Interviewer: How does a nanobody grip a surface that mixes acidic side chains, hydrophobic patches and exposed backbone? That is the problem posed by this site on the blue (type 1) copper domain-containing protein from Halomicrobium zhouii.

The target: MAGCGGGGSSEPQGEVTAEVTLTEDEAFDPLRVHVAEGEAVRWINETGERRTVRANTEVDGSNEWELDLAIEAGETGAHTFQSSGVYSYHDAQDTHFLMCGAVAVGDTSEDDVGSLPCE

The starting nanobody: QVQLQESGGGTVQPGGSLKLSCSAAPEPGLRIIAMGWFRQAPGQEREFVAGINMALGRAYYADSVKGRFTISRDNAMNAVYLQMNSVKAEDTAVYYCAAIARQRGTTGGKEYNYWGQGTQVTVSS

The predicted pose of the binder on its target:
């Protein structure tokens, strides 16, 4: 069954260079990470239930983007970032924005990520 | 520590309006993430009324108050307000201001960890 190319998936998977854990205490750890353009972040769902990492463009300084990455309990998911900037997100089940994080990409550093709604 | 001070409680007739205020004084290094209002009537458990994420201004309401109460914030004054319209006898309670506050770069649960002393609201004919 090997040998098929990427198929109909949206974006090619870049090299994973940062990992973020969804903890049992309902947090993204670390709160901020950095990757280069073309690199990916992996989210590891260590909660006991399905969780969804969702883009939150309402955060000041965040680039416009879309993400709705569903991750089953104990599984992982990843997203490759193509352009420099800040990309903020939250847990989709958290309608109060108390579980959130951000990715700094390329020329942007973690220190350039301003205050997040959950910190 | 975060010091919370409620005001605006009192007696109001059914169908009337009342506005509650809460100001917050966090210690240096703490950021208030969310503020909200809870209430407790005699013989009842304390219940959530309304909350607001301070950074985003997103408001959340218990079903029992949706459409009648509005929570708003004033980040310059470090304050939140609860506008209570079309009040009912069931709204009689002590109303508590509450906050979630953390140091920047830390995370935690969704529990309100700072509380005011409460202000009485009485709806009576």
């Amino acid at each position: 069954m090997a040998g098929c190319g990427g198929g109909g998936s949206s974006e090619p998977q870049g090299e994973v260079t940062a990992e973020v854990t969804l903890t049992e205490d309902e947090a993204f750890d670390p709160l901020r990470v950095h990757v280069a353009e073309g690199e990916a972040v992996r989210w590891i769902n260590e909660t006991g239930e399905r969780r969804t990492v969702r883009a939150n463009t309402e955060v000041d300084g965040s680039n416009e983007w879309e993400l709705d990455l569903a991750i089953e309990a104990g599984e992982t998911g990843a997203h490759t970032f193509q352009s420099s900037g800040v990309y903020s997100y939250h847990d989709a089940q958290d309608t109060h924005f108390l579980m959130c994080g951000a990715v700094a990409v390329g020329d942007t550093s973690e220190d350039d990520v301003g205050s997040l709604p959950c910190e | 520590q975060v010091q919370l001070q409620e005001s605006g409680g009192g007696t109001v007739q059914p169908g009337g309006s009342l506005k509650l205020s809460c100001s917050a004084a966090p210690e240096p290094g703490l950021r208030i993430i969310a503020m909200g209002w809870f209430r407790q009537a005699p013989g009842q458990e304390r219940e959530f009324v309304a909350g607001i994420n301070m950074a985003l201004g997103r408001a959340y309401y218990a079903d029992s108050v949706k459409g009648r109460f509005t929570i708003s914030r004033d980040n310059a004054m470090n304050a939140v307000y609860l506008q209570m319209n079309s009040v009912k006898a069931e709204d009689t309670a002590v109303y508590y201001c509450a906050a979630i506050a953390r140091q920047r770069g830390t995370t935690g649960g969704k529990e309100y960890n700072y509380w005011g002393q409460g202000t009485q609201v009485t709806v009576s004919s």

Designer: It has to match charges, cover nonpolar groups and satisfy hydrogen bonds together. Every structure and binding effect here is a computational call, not a measurement. Mutations are always in the binder, and numbering is sequential along each chain rather than by an antibody scheme.

Interviewer: Take R31S+Y60R+I100V+G108M. R31 holds target E119, Y60 lies against target T95 and H96, I100 meets target L98, and G108 makes little contact. Is this a weaker or stronger partner?

Designer: Much weaker, the prediction says. No reliable pose emerges, and the four mutations cannot be separated.

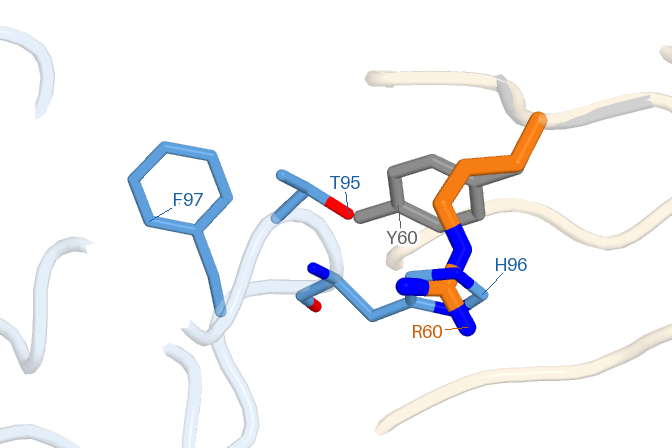
Y60R overlaid on the earlier pose near target T95, H96 and F97, with the old side chain gray, the new orange and target residues blue. Throughout, dashed lines are the polar contacts of just the one model drawn; the text counts only contacts that most of the models share.

Interviewer: R104 in CDR3 has no stable target contact. Does R104S give better affinity?

Designer: No, about equal predicted affinity. Serine finds no steady partner either, so the arginine seems dispensable.

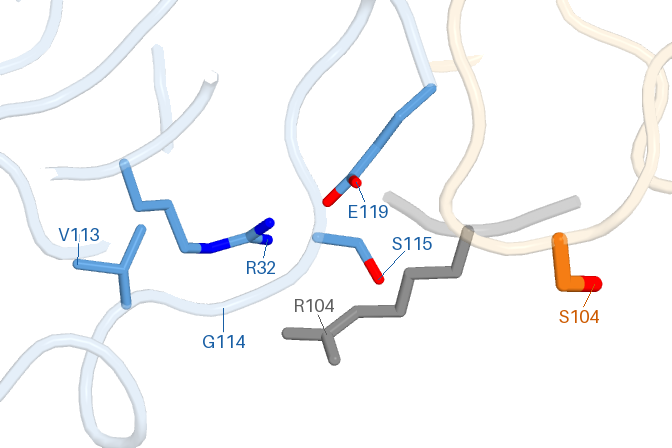
R104S with target R32, S115 and E119.

Interviewer: K110 in CDR3 forms a salt bridge with target E26 and touches D94 and L98. What is your verdict on K110R?

Designer: Neutral; predicted binding is flat. Arginine adds a bridge to target D91 but approaches the positive R51, which may cancel the gain. The starting sequence remains the working design.

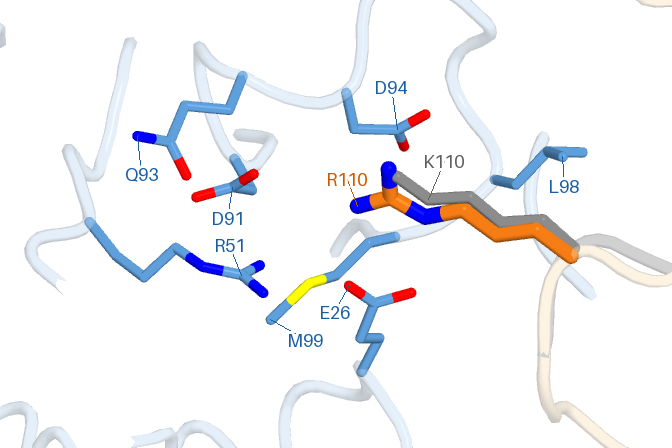
K110R with target E26, R51, D91 and D94.

Interviewer: In CDR2, L56 rests on target E58, F97 and P117, while R58 pairs with E58 and touches F97. Is L56A+R58N enhancing, neutral or detrimental?

Designer: Detrimental in the model, with no dependable pose. Losing hydrophobic bulk, the charge pair or both could be responsible.

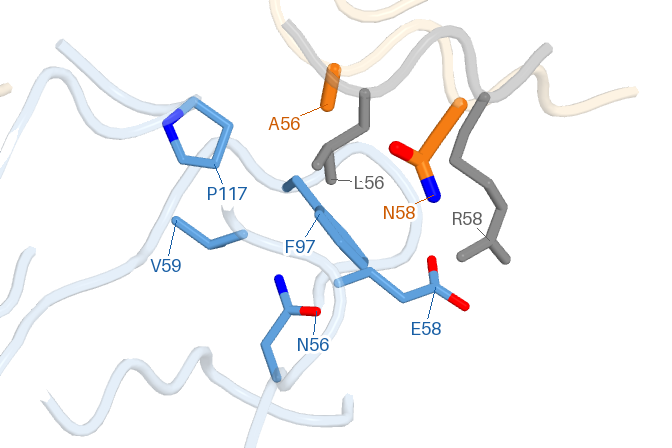
L56A+R58N with target E58, F97 and P117.

Interviewer: With L56F alone at that same patch, should we expect improvement?

Designer: No, expect a decline. The binding mode becomes uncertain. Phenylalanine is hydrophobic too, so leucine's shape probably matters.

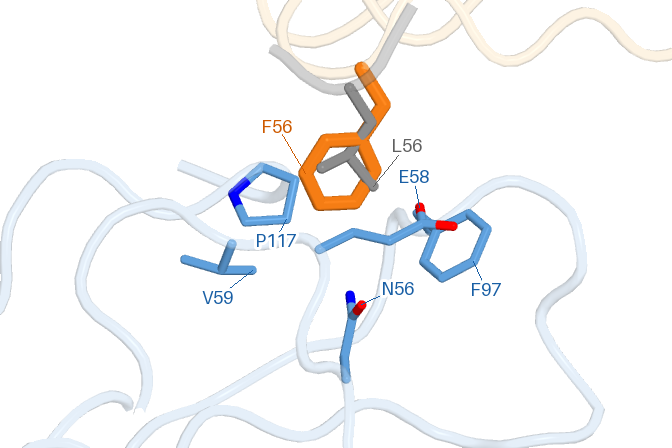
L56F with target E58, F97 and P117.

Interviewer: I33 in CDR1 sits against target C118 and E119, and R104 has no regular partner. Is I33H+R104N tighter, looser or the same?

Designer: Looser, by prediction, and without a settled pose. Since position 104 tolerates serine, I suspect the polar ring at 33, though it is not isolated.

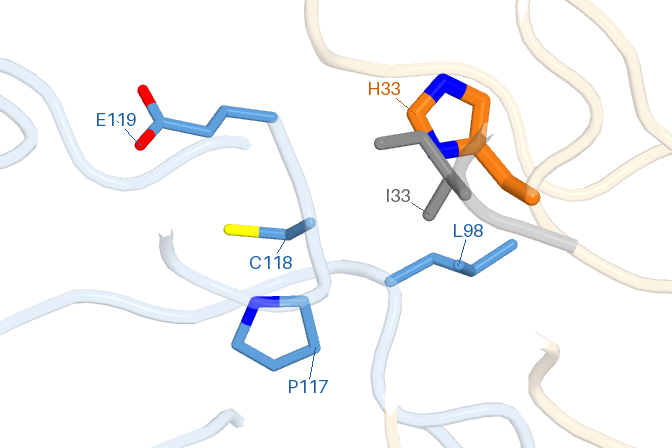
I33H with target L98, C118 and E119.

Interviewer: Consider A34G+A55D+L56N+G108Y. A55 and L56 cover target P117, while A34 and G108 graze target L98. Weaker or stronger?

Designer: Far weaker, it appears from a model that cannot place it reliably. Polar groups over proline may cost packing, but any of the four could contribute.

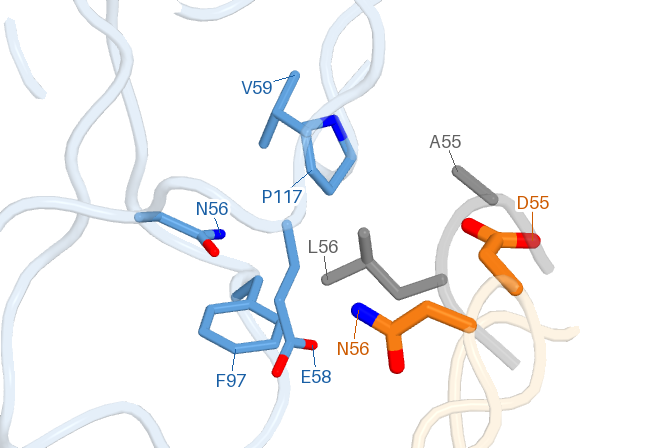
A55D+L56N with target E58, F97 and P117.

Interviewer: I33 touches target C118 and E119, and Y60 hydrogen-bonds to the target's H96 backbone. Does I33V+Y60F improve affinity?

Designer: No, computed affinity is about equal, so neither is kept. Valine retains those contacts and adds target L98. Phenylalanine keeps the packing without the hydrogen bond, suggesting the hydroxyl is not essential.

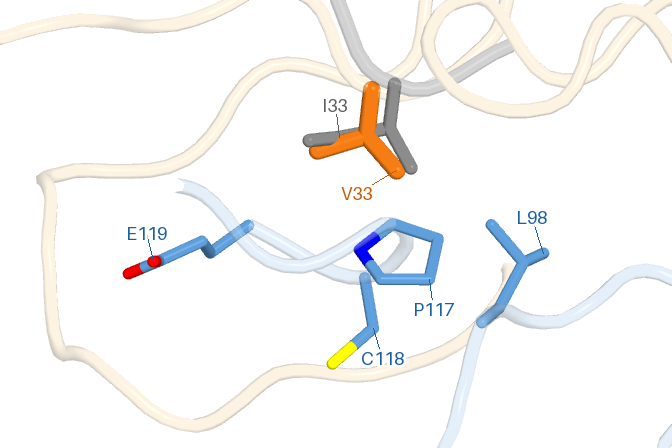
I33V with target L98, C118 and E119.

Interviewer: T106 in CDR3 only brushes target C118 and E119. Your verdict on T106I?

Designer: Favourable; predicted binding goes up, and this becomes the working design. Isoleucine makes equally little contact, so the contacts do not explain the gain.

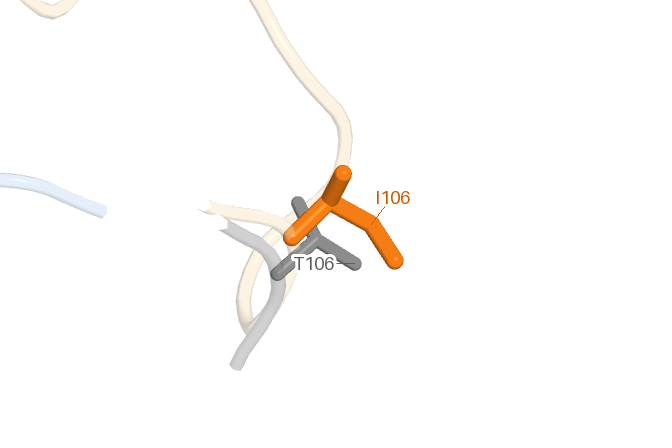
T106I, with no target residue close enough to draw.

Interviewer: A34 in CDR1 grazes target L98, and K110 now lies against target E26, D94 and L98. How would you classify A34V+K110R?

Designer: Enhancing, as modelled, and both carry forward. Valine packs against L98, while arginine bridges to E26 and D94 and hydrogen-bonds to target H96. K110R alone is neutral in the starting design, which hints at valine, but the background differs.

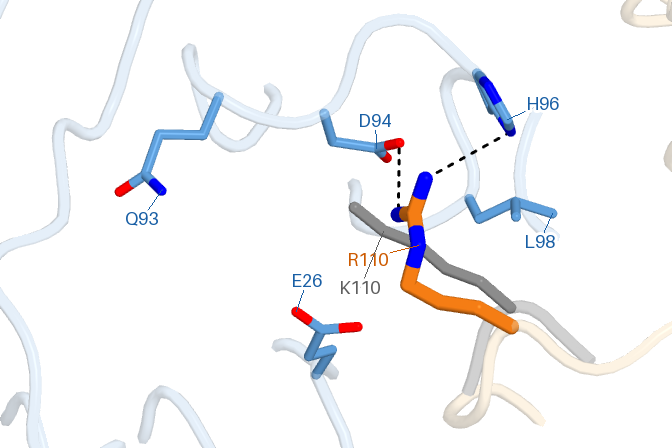
K110R with target E26, D94, H96 and L98.

Interviewer: Y60 touches target H96, Q103 has no steady partner, T107 meets target L31, C118 and E119, and G109 bonds backbone to backbone with target D25. Should we expect Y60T+Q103P+T107N+G109K to improve things?

Designer: Yes, improvement is expected, and all four join the working design. N107 hydrogen-bonds to the target's F28 backbone. K109 bridges to target E26 and D91, despite nearby R51, and bonds to E26's backbone, while R110 loses its salt bridges.

Binder G108 gains a backbone bond with target L98, and binder V34 and framework F48 reach target H96. T60 makes little contact and P103 nothing steady. CDR3 seems to reseat itself, though no single mutation earns the credit.

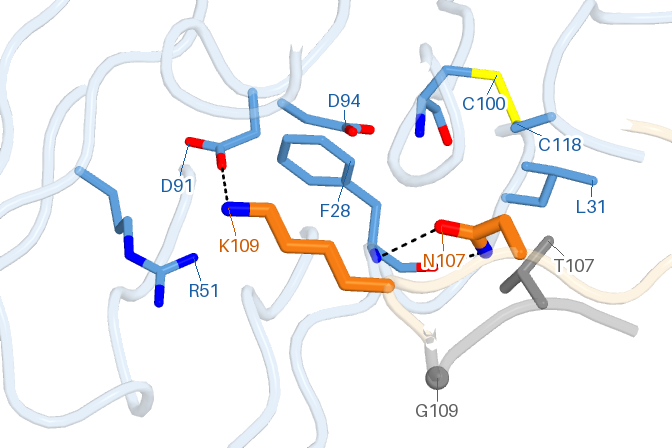
T107N+G109K with target F28, L31, R51, D91 and D94.

Interviewer: N107S+K109G changes the residues holding target F28, E26 and D91. Tighter, looser or the same?

Designer: Much looser in the prediction. Serine hardly reaches the target, glycine returns to target D25, and binder R102 and G108 lose their bonds to target L98. R110 regains target E26, apparently without compensating. At least one of N107 and K109 seems to support the loop's arrangement.

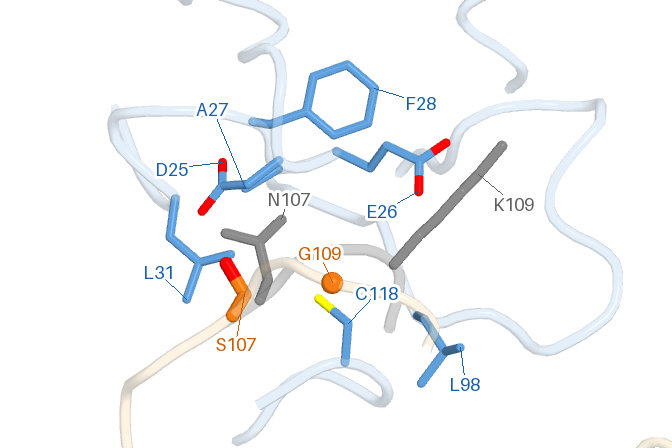
N107S+K109G with target D25, E26, F28 and L98.

Interviewer: L56 now covers target E58, V59, F97 and P117, and G105's backbone bonds to target E119. Is L56G+G105I weaker or stronger?

Designer: Far weaker, computationally, with no trustworthy pose. Glycine may leave the patch bare, or isoleucine may strain CDR3.

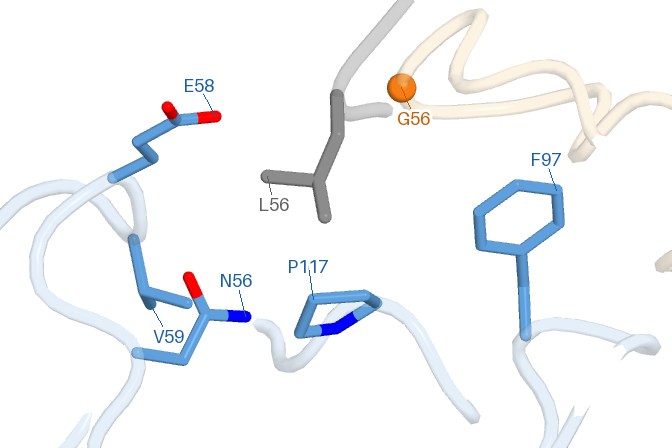
L56G with target V59, F97 and P117.

Interviewer: R31 bonds to the target's backbone at E119, R102 at L98 and C118, and N107 at F28, while Y112 bonds to target H96. Does R31I+R102M+N107V+Y112T give better affinity?

Designer: No, far poorer predicted affinity and an unresolved pose. Four hydrogen-bonding side chains change together, so their shares are unknown.

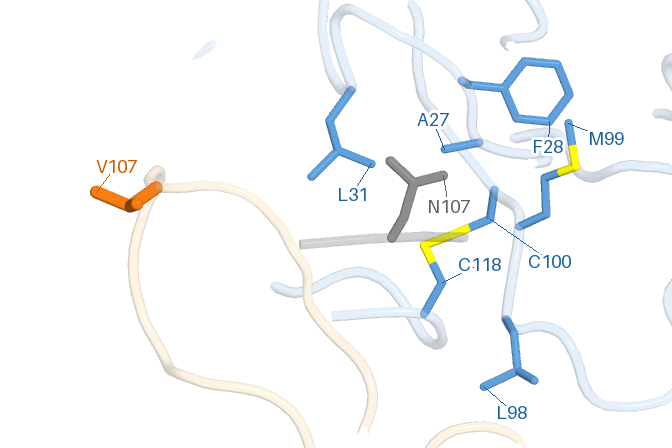
N107V overlaid on the earlier pose near target A27, F28, L31 and C118.

Interviewer: N53 in CDR2 bonds to the target's backbone at H96 and P117, L56 covers the neighbouring patch, G108 pairs with target L98, and Y112 holds target H96. Your verdict on N53M+L56I+G108S+Y112F?

Designer: Strongly unfavourable; modelled binding goes down and no convincing pose remains. Losing the amide and hydroxyl may matter, as may either change of shape.

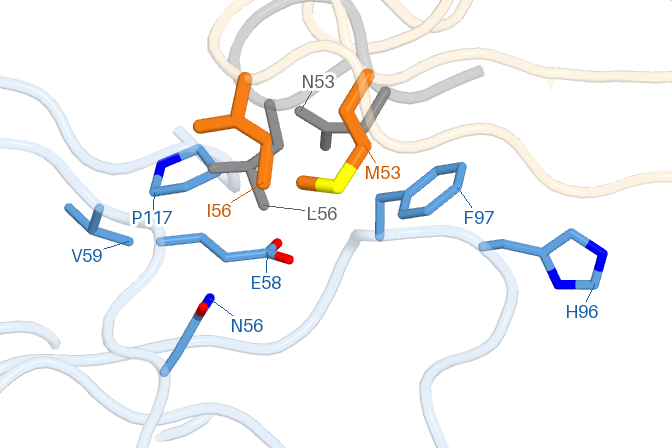
N53M+L56I with target H96, F97 and P117.

Interviewer: R102 in CDR3 links the backbone of target L98 and C118. How would you classify R102K?

Designer: Severely detrimental, in the calculation. Lysine keeps only the C118 bond. Binder G105 also loses target E119, and N107 leaves target L31 and C118. The charge is unchanged, so arginine's branched head probably braces the loop by donating several hydrogen bonds.

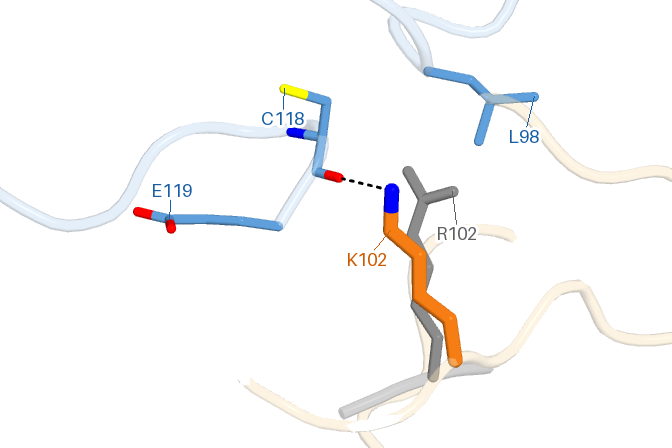
R102K with target L98, C118 and E119.

Interviewer: N53 ties together the backbone of target H96 and P117. Should we expect N53G to help?

Designer: No, expect a steep decline, with no credible pose. Glycine has no side chain to make those bonds, suggesting the amide is an anchor.

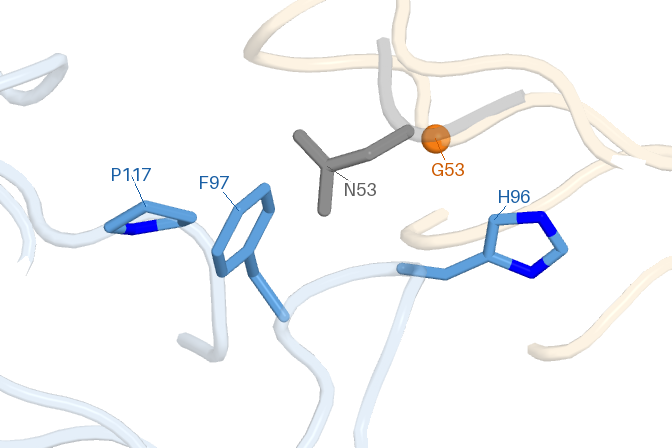
N53G with target H96, F97 and P117.

Interviewer: Which design is best overall?

Designer: The one carrying A34V+Y60T+Q103P+T106I+T107N+G109K+K110R. Its predicted binding is far better than the start's, with a confidently modelled interface.

Its sequence: QVQLQESGGGTVQPGGSLKLSCSAAPEPGLRIIVMGWFRQAPGQEREFVAGINMALGRATYADSVKGRFTISRDNAMNAVYLQMNSVKAEDTAVYYCAAIARPRGINGKREYNYWGQGTQVTVSS

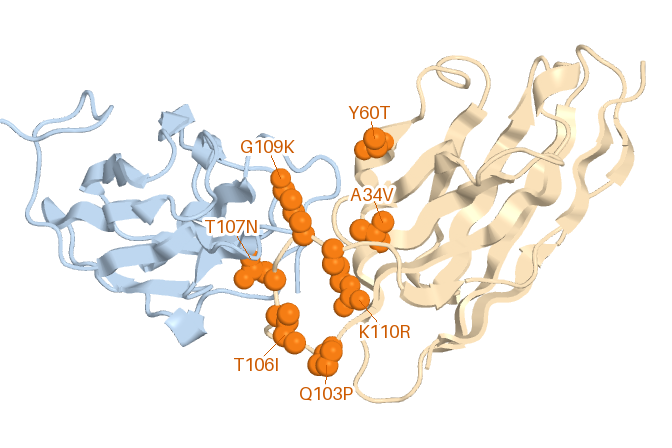
The final complex, with the target pale blue, the binder pale orange and side chains that differ from the start as orange spheres.

Interviewer: What does this target want from a binder?

Designer: The predictions favour hydrogen bonds to its exposed backbone, most clearly from binder N53 and R102, with R31 and N107 adding others. They favour fitted aliphatic side chains: binder L56 over target F97 and P117, and I33, V34 and I100 around target L98. Isoleucine at binder 106 helps for reasons unclear.

In the favoured pose, binder K109 and R58 meet target acids, and Y112 holds target H96. Binder positions 60 and 104 allow some variation.

Avoid lysine at binder 102, glycine at 53, phenylalanine at 56, and shrinking 107 and 109 together. Keep glycine at 105 and 108 as a precaution, since every replacement comes within a mutant predicted to bind far worse.